Student: The target is a BON domain-containing protein from Gammaproteobacteria bacterium SG8_31: MDEGEGDVDATWASSYSSTDEDSELARRIGHRLEADPALEKEDLHVQVRRGVVTLKGEVTDIQTLDRAVQTAAGVEGVRRVVSKLTVEVSPS

The starting antibody Fv, numbered sequentially along each chain, is: VH: EVKLLESGPGLVAPSESLSITCTISGFLLTNSIDSWIRQPPGKGLEWLGVIYPNGNTDFNSLFKSRLSITRDNSKSQVFLEMDSLQTDDTAMYYCAKYIHSFNMEYWGQGTSVTVSS VL: EIVMTQSPKFMSTSIGDRVNITCKATQNVDDEVTWYQQKPGQSPQALIFLADNRFTGVPARFTGSGSGTDFTLTINNVKSEDLADYFCLQLFYSPYTFGSGTKLEIK

A model of the two together, with the target as the first chain:
Amino acid sequence: MDEGEGDVDATWASSYSSTDEDSELARRIGHRLEADPALEKEDLHVQVRRGVVTLKGEVTDIQTLDRAVQTAAGVEGVRRVVSKLTVEVSPS
Amino acid sequence: EVKLLESGPGLVAPSESLSITCTISGFLLTNSIDSWIRQPPGKGLEWLGVIYPNGNTDFNSLFKSRLSITRDNSKSQVFLEMDSLQTDDTAMYYCAKYIHSFNMEYWGQGTSVTVSS
Amino acid sequence: EIVMTQSPKFMSTSIGDRVNITCKATQNVDDEVTWYQQKPGQSPQALIFLADNRFTGVPARFTGSGSGTDFTLTINNVKSEDLADYFCLQLFYSPYTFGSGTKLEIK
């Protein structure tokens, strides 16, 4: 029996999912995020529960945050995206 | 600031159709969850339906055969259509918009619809 | 369909008090409950989503709790501007349904 949560530190989609439908949705969101050149380098975590998607991580700027959220929100089966993303403070 | 404004007919005859437009201004996010809710005079809130970012809709089963919700992102507008109105459809009609990126939900001021014969 | 029953229906309180408003669902709705405030003459405003998450801009004195069938909205340090009707909403199973409402008065 292993302890811990396994690959919770994965930088892309699907850290946790509670059903087969949630797991498939998380996979599709993760694929979309990884396929987007503007997002592939970001450290993003995706959780899905009954079509509710939580995005976590730190992103470069607000445009990147919005792009990640819009990408997830556009996936078939998503009922809501909850953003828990933070934006890096840029030197002025 | 984000503002939602409902625009509707005000007065509708029984058995006629209702069309309400929700116009969003201020904030430019294109993907959102848009909902329609009504509040009959002196009563609580009734959920009517929702349109998701991908264009899929879900309607309250009591109204499903009478409702249509559509959205035009190029105009920042969401539309509610309801057929076969009766006097008990008299209510304040609201649109609401959930903005994913900021965990914010905005409601319009509502538009009053009276169904009278 | 899921009925959301709020309690109390009516409450009078004083500035600085702590207020609890409950919402009971007729069946499990997980944590998919949203709380709204409707001040007199205004449209509803969103307070809490997914049972215990504040919407952006909502004061920290509003907190939510619960899961399954029993949910609570707590208002700490009540202020005069909190005079309003409060509603819960379940988003678990369509048709989504609002609670019966709680009217909060300030003495």

Tutor: All structures and binding effects here are predictions from modelled interfaces, not measurements.

Student: What happens with tyrosine in place of heavy Phe102 and leucine in place of light Phe92?

Tutor: Predicted binding is much weaker. Heavy Phe102, in CDR-H3, rests against target Ile62, while light Phe92, in CDR-L3, lies against target Arg50 and hydrogen-bonds to it through its backbone. The variant has no reliable pose, so the cause is unclear.

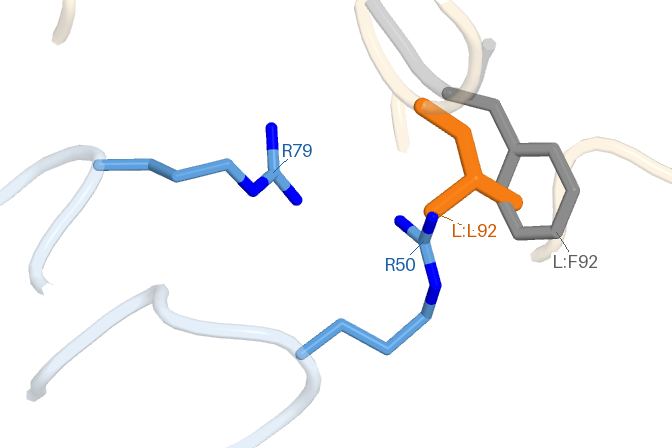
Leucine in place of light Phe92 near target Arg50 and Arg79, overlaid on the parent's pose, with the old side chain gray, the new orange and target residues blue. Each close-up shows one of several predicted models, with close polar atoms joined by dashes; only those that persist from model to model count as bonds in the text.

Student: And serine for heavy Asn103, with phenylalanine for light Tyr96?

Tutor: Predicted affinity is far lower, again without a dependable pose. Heavy Asn103 hydrogen-bonds to the target's Ser83 backbone, which a shorter serine might not reach. Light Tyr96 only grazes target Arg79.

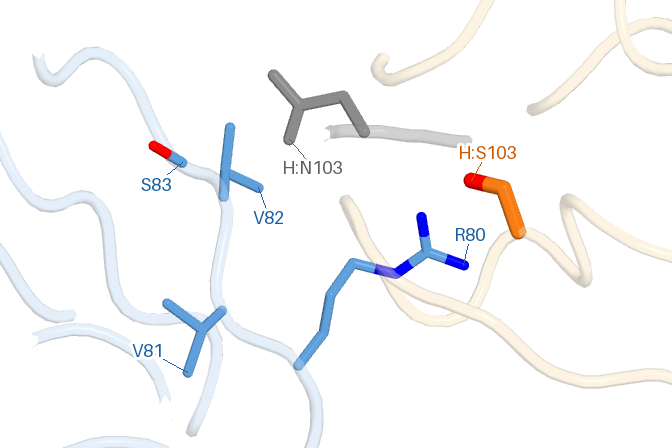
Serine in place of heavy Asn103 beside target Arg80 to Ser83, overlaid on the parent's pose.

Student: Take methionine for heavy Leu29, lysine for heavy Thr30, alanine for heavy Tyr98 and isoleucine for light Leu91.

Tutor: This is expected to be a much weaker binder. In the parent, heavy Leu29 touches target Asp66, heavy Thr30 skims Gln70, and light Leu91's backbone bonds to Arg79. Heavy Tyr98 lies against target Arg80 and bonds to Val81's backbone. Alanine could do neither, but four changes and an uncertain pose prevent assigning blame.

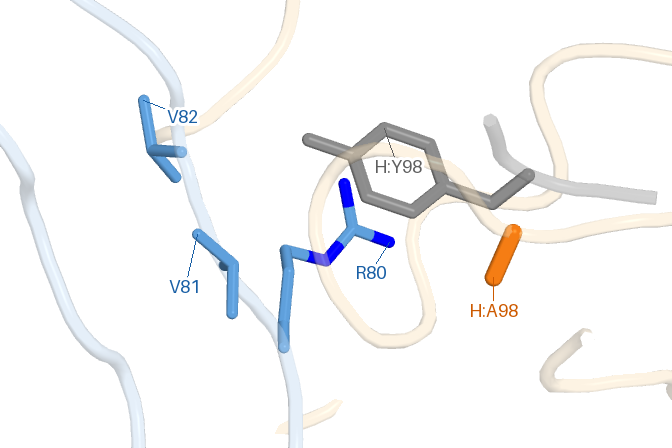
Alanine in place of heavy Tyr98 near target Arg80, Val81 and Val82, overlaid on the parent's pose.

Student: What about leucine for light Asp30 and asparagine for light Phe49?

Tutor: The pair is expected to reduce affinity sharply. It removes light Asp30's salt bridge to target Arg49 and the framework ring covering target Val82. No trustworthy pose emerges, but both substitutions seem chemically mismatched to those partners.

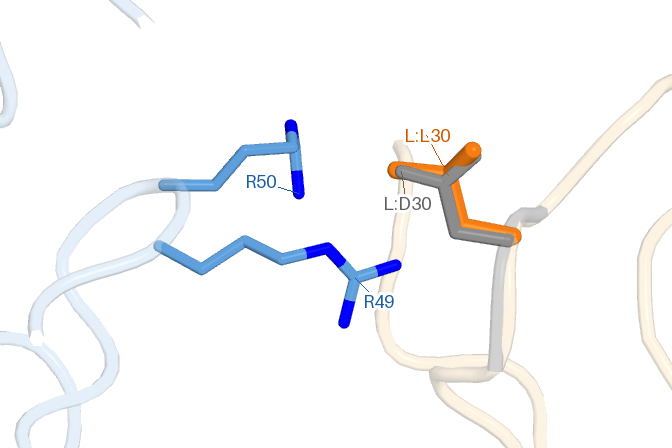
Leucine in place of light Asp30 near target Arg49 and Arg50, overlaid on the parent's pose.

Student: Suppose glycine replaces heavy Asn103, and leucine replaces light Phe92?

Tutor: Predicted binding is far weaker, with the pose unresolved. Glycine has no side chain to reach target Ser83, and the ring against Arg50 is gone too. Either could matter.

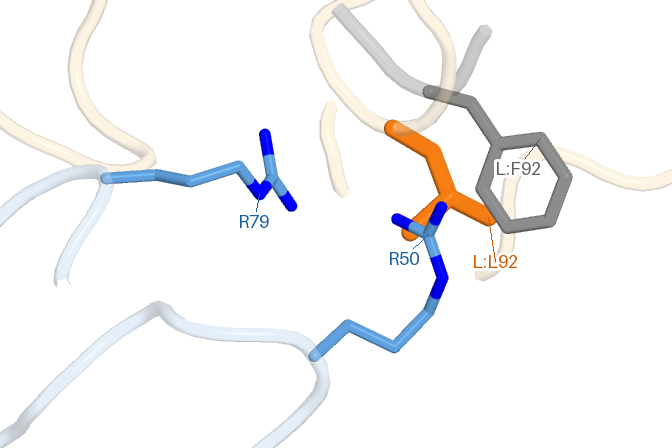
Leucine in place of light Phe92 beside target Arg50 and Arg79, overlaid on the parent's pose.

Student: How about histidine for heavy Tyr52 and arginine for heavy Tyr98?

Tutor: Predicted affinity drops steeply. These tyrosines lie against target Arg79 and Arg80, respectively. Another positive charge there may be repelled, though no credible pose is available to support that. The starting design remains the parent.

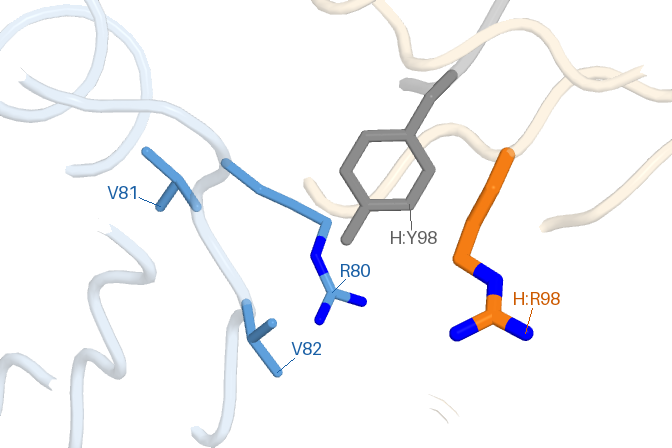
Arginine in place of heavy Tyr98 near target Arg80, Val81 and Val82.

Student: What do glutamines in place of heavy Asn54 and heavy His100 do?

Tutor: They are expected to enhance affinity greatly, and this becomes the parent. Heavy Gln54, in CDR-H2, trades a hydrogen bond to target Glu76 for contact with Gly74. Heavy Gln100 keeps histidine's contact and backbone bond with target Val81, but leaves Val69, Ala73 and Arg80. Heavy Ser101 settles against target Asp66, and heavy Tyr98 loses its Val81 bond. A flexible amide may fit this strand better, but the contacts don't explain so large a gain.

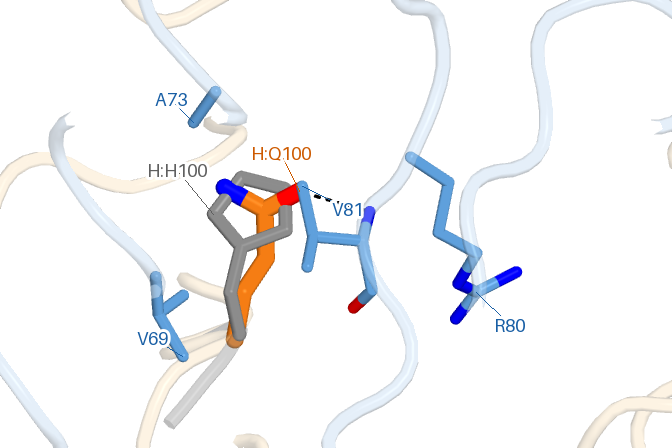
Glutamine in place of heavy His100 among target Val69, Ala73, Arg80 and Val81.

Student: And tyrosine for heavy Ile33, with asparagine for heavy Ser101?

Tutor: Predicted binding is much weaker, despite new hydrogen bonds. Where isoleucine simply touches target Arg80, tyrosine bonds to the backbone from Arg79 to Val81. Heavy Asn101 keeps serine's bond to target Asp66 and adds Gln70. Heavy Tyr98 regains its bond to target Val81 while heavy Gln100 loses its own, so the larger residues may disturb the fit.

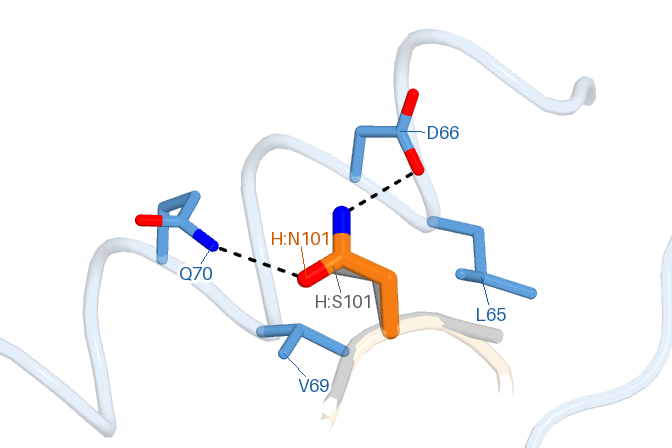
Asparagine in place of heavy Ser101 near target Leu65, Asp66, Val69 and Gln70.

Student: What of arginine for heavy Asn31 and tryptophan for heavy Tyr98?

Tutor: Predicted affinity is higher, and both are carried forward. Heavy Arg31, in CDR-H1, retains the backbone bond to target Gln70, and tryptophan still lies against Arg80. Heavy Thr30 gains a bond to target Asp66, while heavy Tyr52 eases off Arg79. A broader ring may suit arginine's flat, charged end, though neither substitution is isolated.

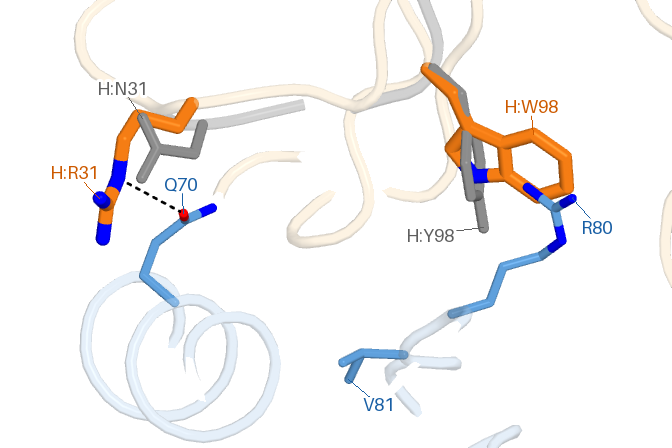
Arginine in place of heavy Asn31 and tryptophan in place of heavy Tyr98, with target Gln70, Arg80 and Val81.

Student: Consider phenylalanine for heavy Tyr52 and aspartate for light Asn53.

Tutor: Predicted binding is about the same, so the parent stays. Either ring only brushes target Arg79. In CDR-L2, a hydrogen bond to target Lys84 becomes a salt bridge, perhaps worth little extra once the cost of shedding water is paid.

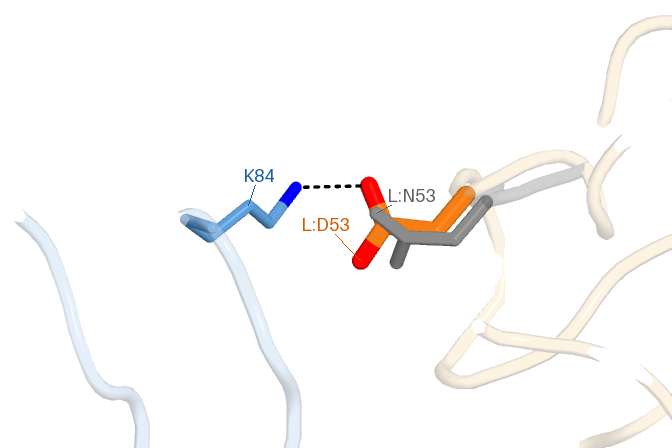
Aspartate in place of light Asn53 beside target Lys84.

Student: What about histidine for heavy Tyr52, with leucine for light Asp31, proline for light Phe49 and valine for light Phe92?

Tutor: The result is expected to be a far weaker binder. Histidine bonds to target Arg79's backbone, but light positions 31 and 49 let go of target Arg49 and Val82. Valine touches target Arg50 without the backbone bond. Light Asp30 replaces light Glu32 in bridging to Arg50, and bonds to target Ser83 and Lys84 vanish. These scattered losses probably outweigh the gains.

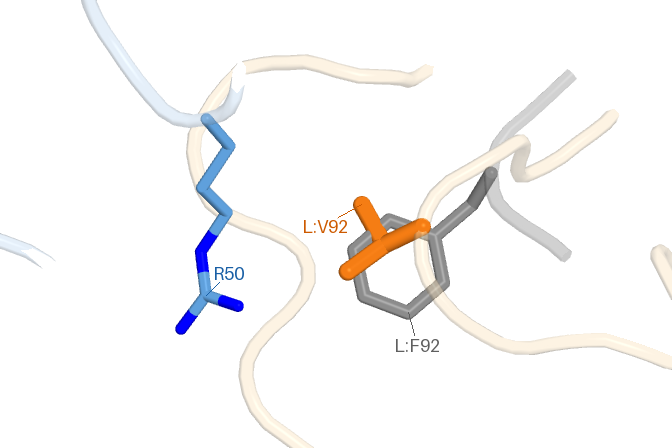
Valine in place of light Phe92 beside target Arg50.

Student: And phenylalanine for heavy Tyr52, with valine for heavy Gln100?

Tutor: Predicted affinity is much lower. Phenylalanine settles against target Arg79 and valine against Val69 and Val81, but valine's side chain cannot hydrogen-bond to Val81's backbone. Light Glu32 also loses target Arg50. Since this phenylalanine appeared in a neutral step, suspicion falls on valine.

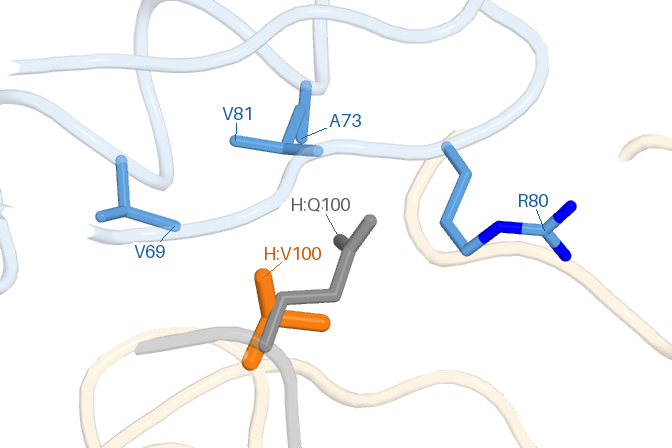
Valine in place of heavy Gln100 among target Val69, Ala73, Arg80 and Val81.

Student: Take glycine for heavy Ser32, threonine for heavy Pro53, aspartate for light Asn53 and alanine for light Phe92.

Tutor: Predicted binding is stronger, making this the parent. Heavy position 32 stays out of steady contact, threonine sits against target Ala73 where proline hardly reached, and aspartate bridges to Lys84. Heavy Tyr52 and Gln54 close onto target Arg79 and Gly74. Alanine keeps the backbone bond to target Arg50, while light Tyr93 takes over the packing. Credit can't be divided, but light Phe92's ring appears dispensable here.

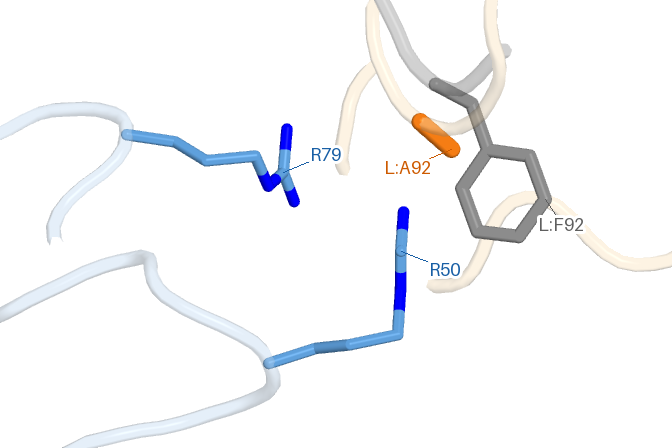
Alanine in place of light Phe92 near target Arg50 and Arg79.

Student: How do tryptophan for light Glu32 and glutamate for light Asp53 fare?

Tutor: They are expected to reduce affinity, so neither is kept. Glutamate preserves the bridge to target Lys84. Tryptophan, in CDR-L1, lies against target Arg49, Arg50 and Val52, but gives up salt bridges to Arg50 and Arg79, and light Ala92's backbone bond goes. Neighbours form new bonds to those arginines, apparently too little to replace the acid.

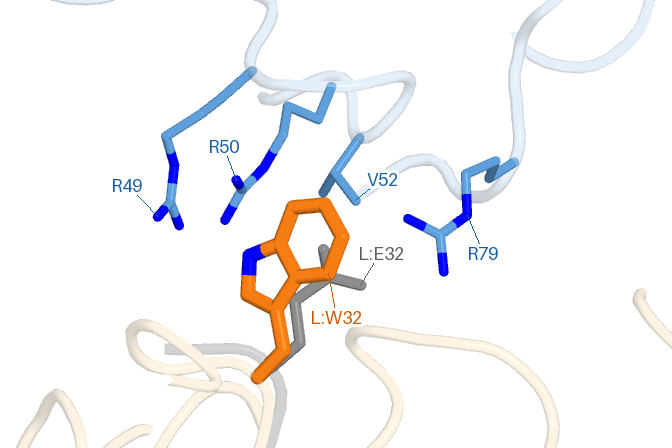
Tryptophan in place of light Glu32 among target Arg49, Arg50, Val52 and Arg79.

Student: Suppose asparagine replaces heavy Tyr52 and glutamine replaces light Leu50?

Tutor: Predicted binding is far weaker. Asparagine exchanges ring contact with target Arg79 for a bond to Val78's backbone. Glutamine still touches target Val82, but its polar tip may suit that surface less. Light Glu32 also swings from target Arg50 and Arg79 to Arg80, suggesting a disrupted charge network.

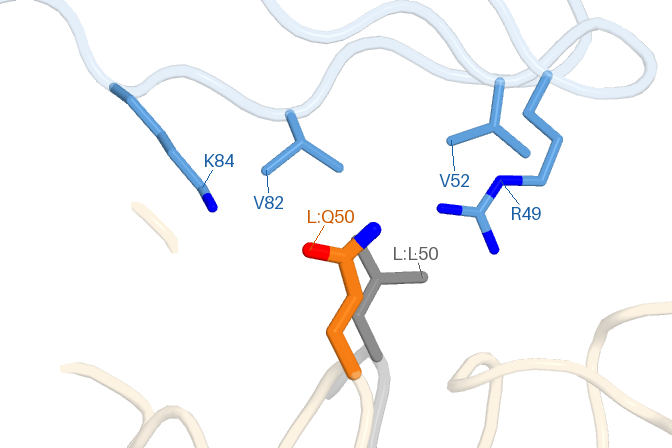
Glutamine in place of light Leu50 near target Arg49, Val52, Val82 and Lys84.

Student: And lysine for heavy Arg31, with alanine for heavy Ile33?

Tutor: Predicted affinity falls a long way. In this parent, arginine bonds to target Gln70 through both backbone and side chain, whereas lysine hardly reaches it. Alanine loses isoleucine's contact with target Arg80, and heavy Thr30 releases Asp66 and Gln70. CDR-H1 seems to lose its hold, so the parent stays.

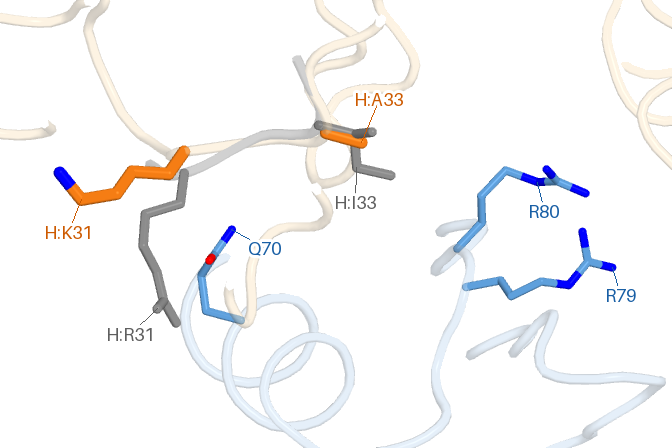
Lysine in place of heavy Arg31 and alanine in place of heavy Ile33, with target Gln70, Arg79 and Arg80.

Student: Which design is best overall?

Tutor: The current parent, with heavy Arg31, Gly32, Thr53, Gln54, Trp98 and Gln100, plus light Asp53 and Ala92. Its interface is confidently modelled, and its predicted binding is much stronger than the start's: VH: EVKLLESGPGLVAPSESLSITCTISGFLLTRGIDSWIRQPPGKGLEWLGVIYTQGNTDFNSLFKSRLSITRDNSKSQVFLEMDSLQTDDTAMYYCAKWIQSFNMEYWGQGTSVTVSS VL: EIVMTQSPKFMSTSIGDRVNITCKATQNVDDEVTWYQQKPGQSPQALIFLADDRFTGVPARFTGSGSGTDFTLTINNVKSEDLADYFCLQLAYSPYTFGSGTKLEIK

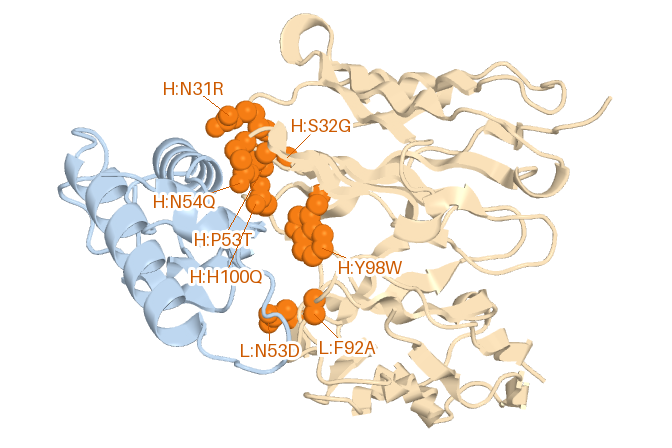
The final complex, with the target pale blue, the binder pale orange and side chains that differ from the start as orange spheres.

Student: So what does this target want from a binder?

Tutor: The predictions favor acids at light 31 and 32 facing target Arg49, Arg50 and Arg79, with aspartate or asparagine at light 53 for Lys84. They favor aromatic rings at heavy 52 and 98 against target Arg79 and Arg80, supported by heavy Ile33. The target's exposed backbone at Val81 and Ser83 suits amides at heavy 100 and 103. Its Asp66 and Gln70 suit hydrogen bonds from heavy Thr30, Arg31 and Ser101, while Ile62 and Val82 suit nonpolar cover from heavy Phe102 and light Phe49 and Leu50. Light 92 can be small when its backbone bond survives.

The predictions argue against replacing those acids or amides with nonpolar residues, putting polar groups over target Val82, or adding hydrogen bonds at the expense of the existing fit. Since every step combines substitutions, each single-position preference remains an inference.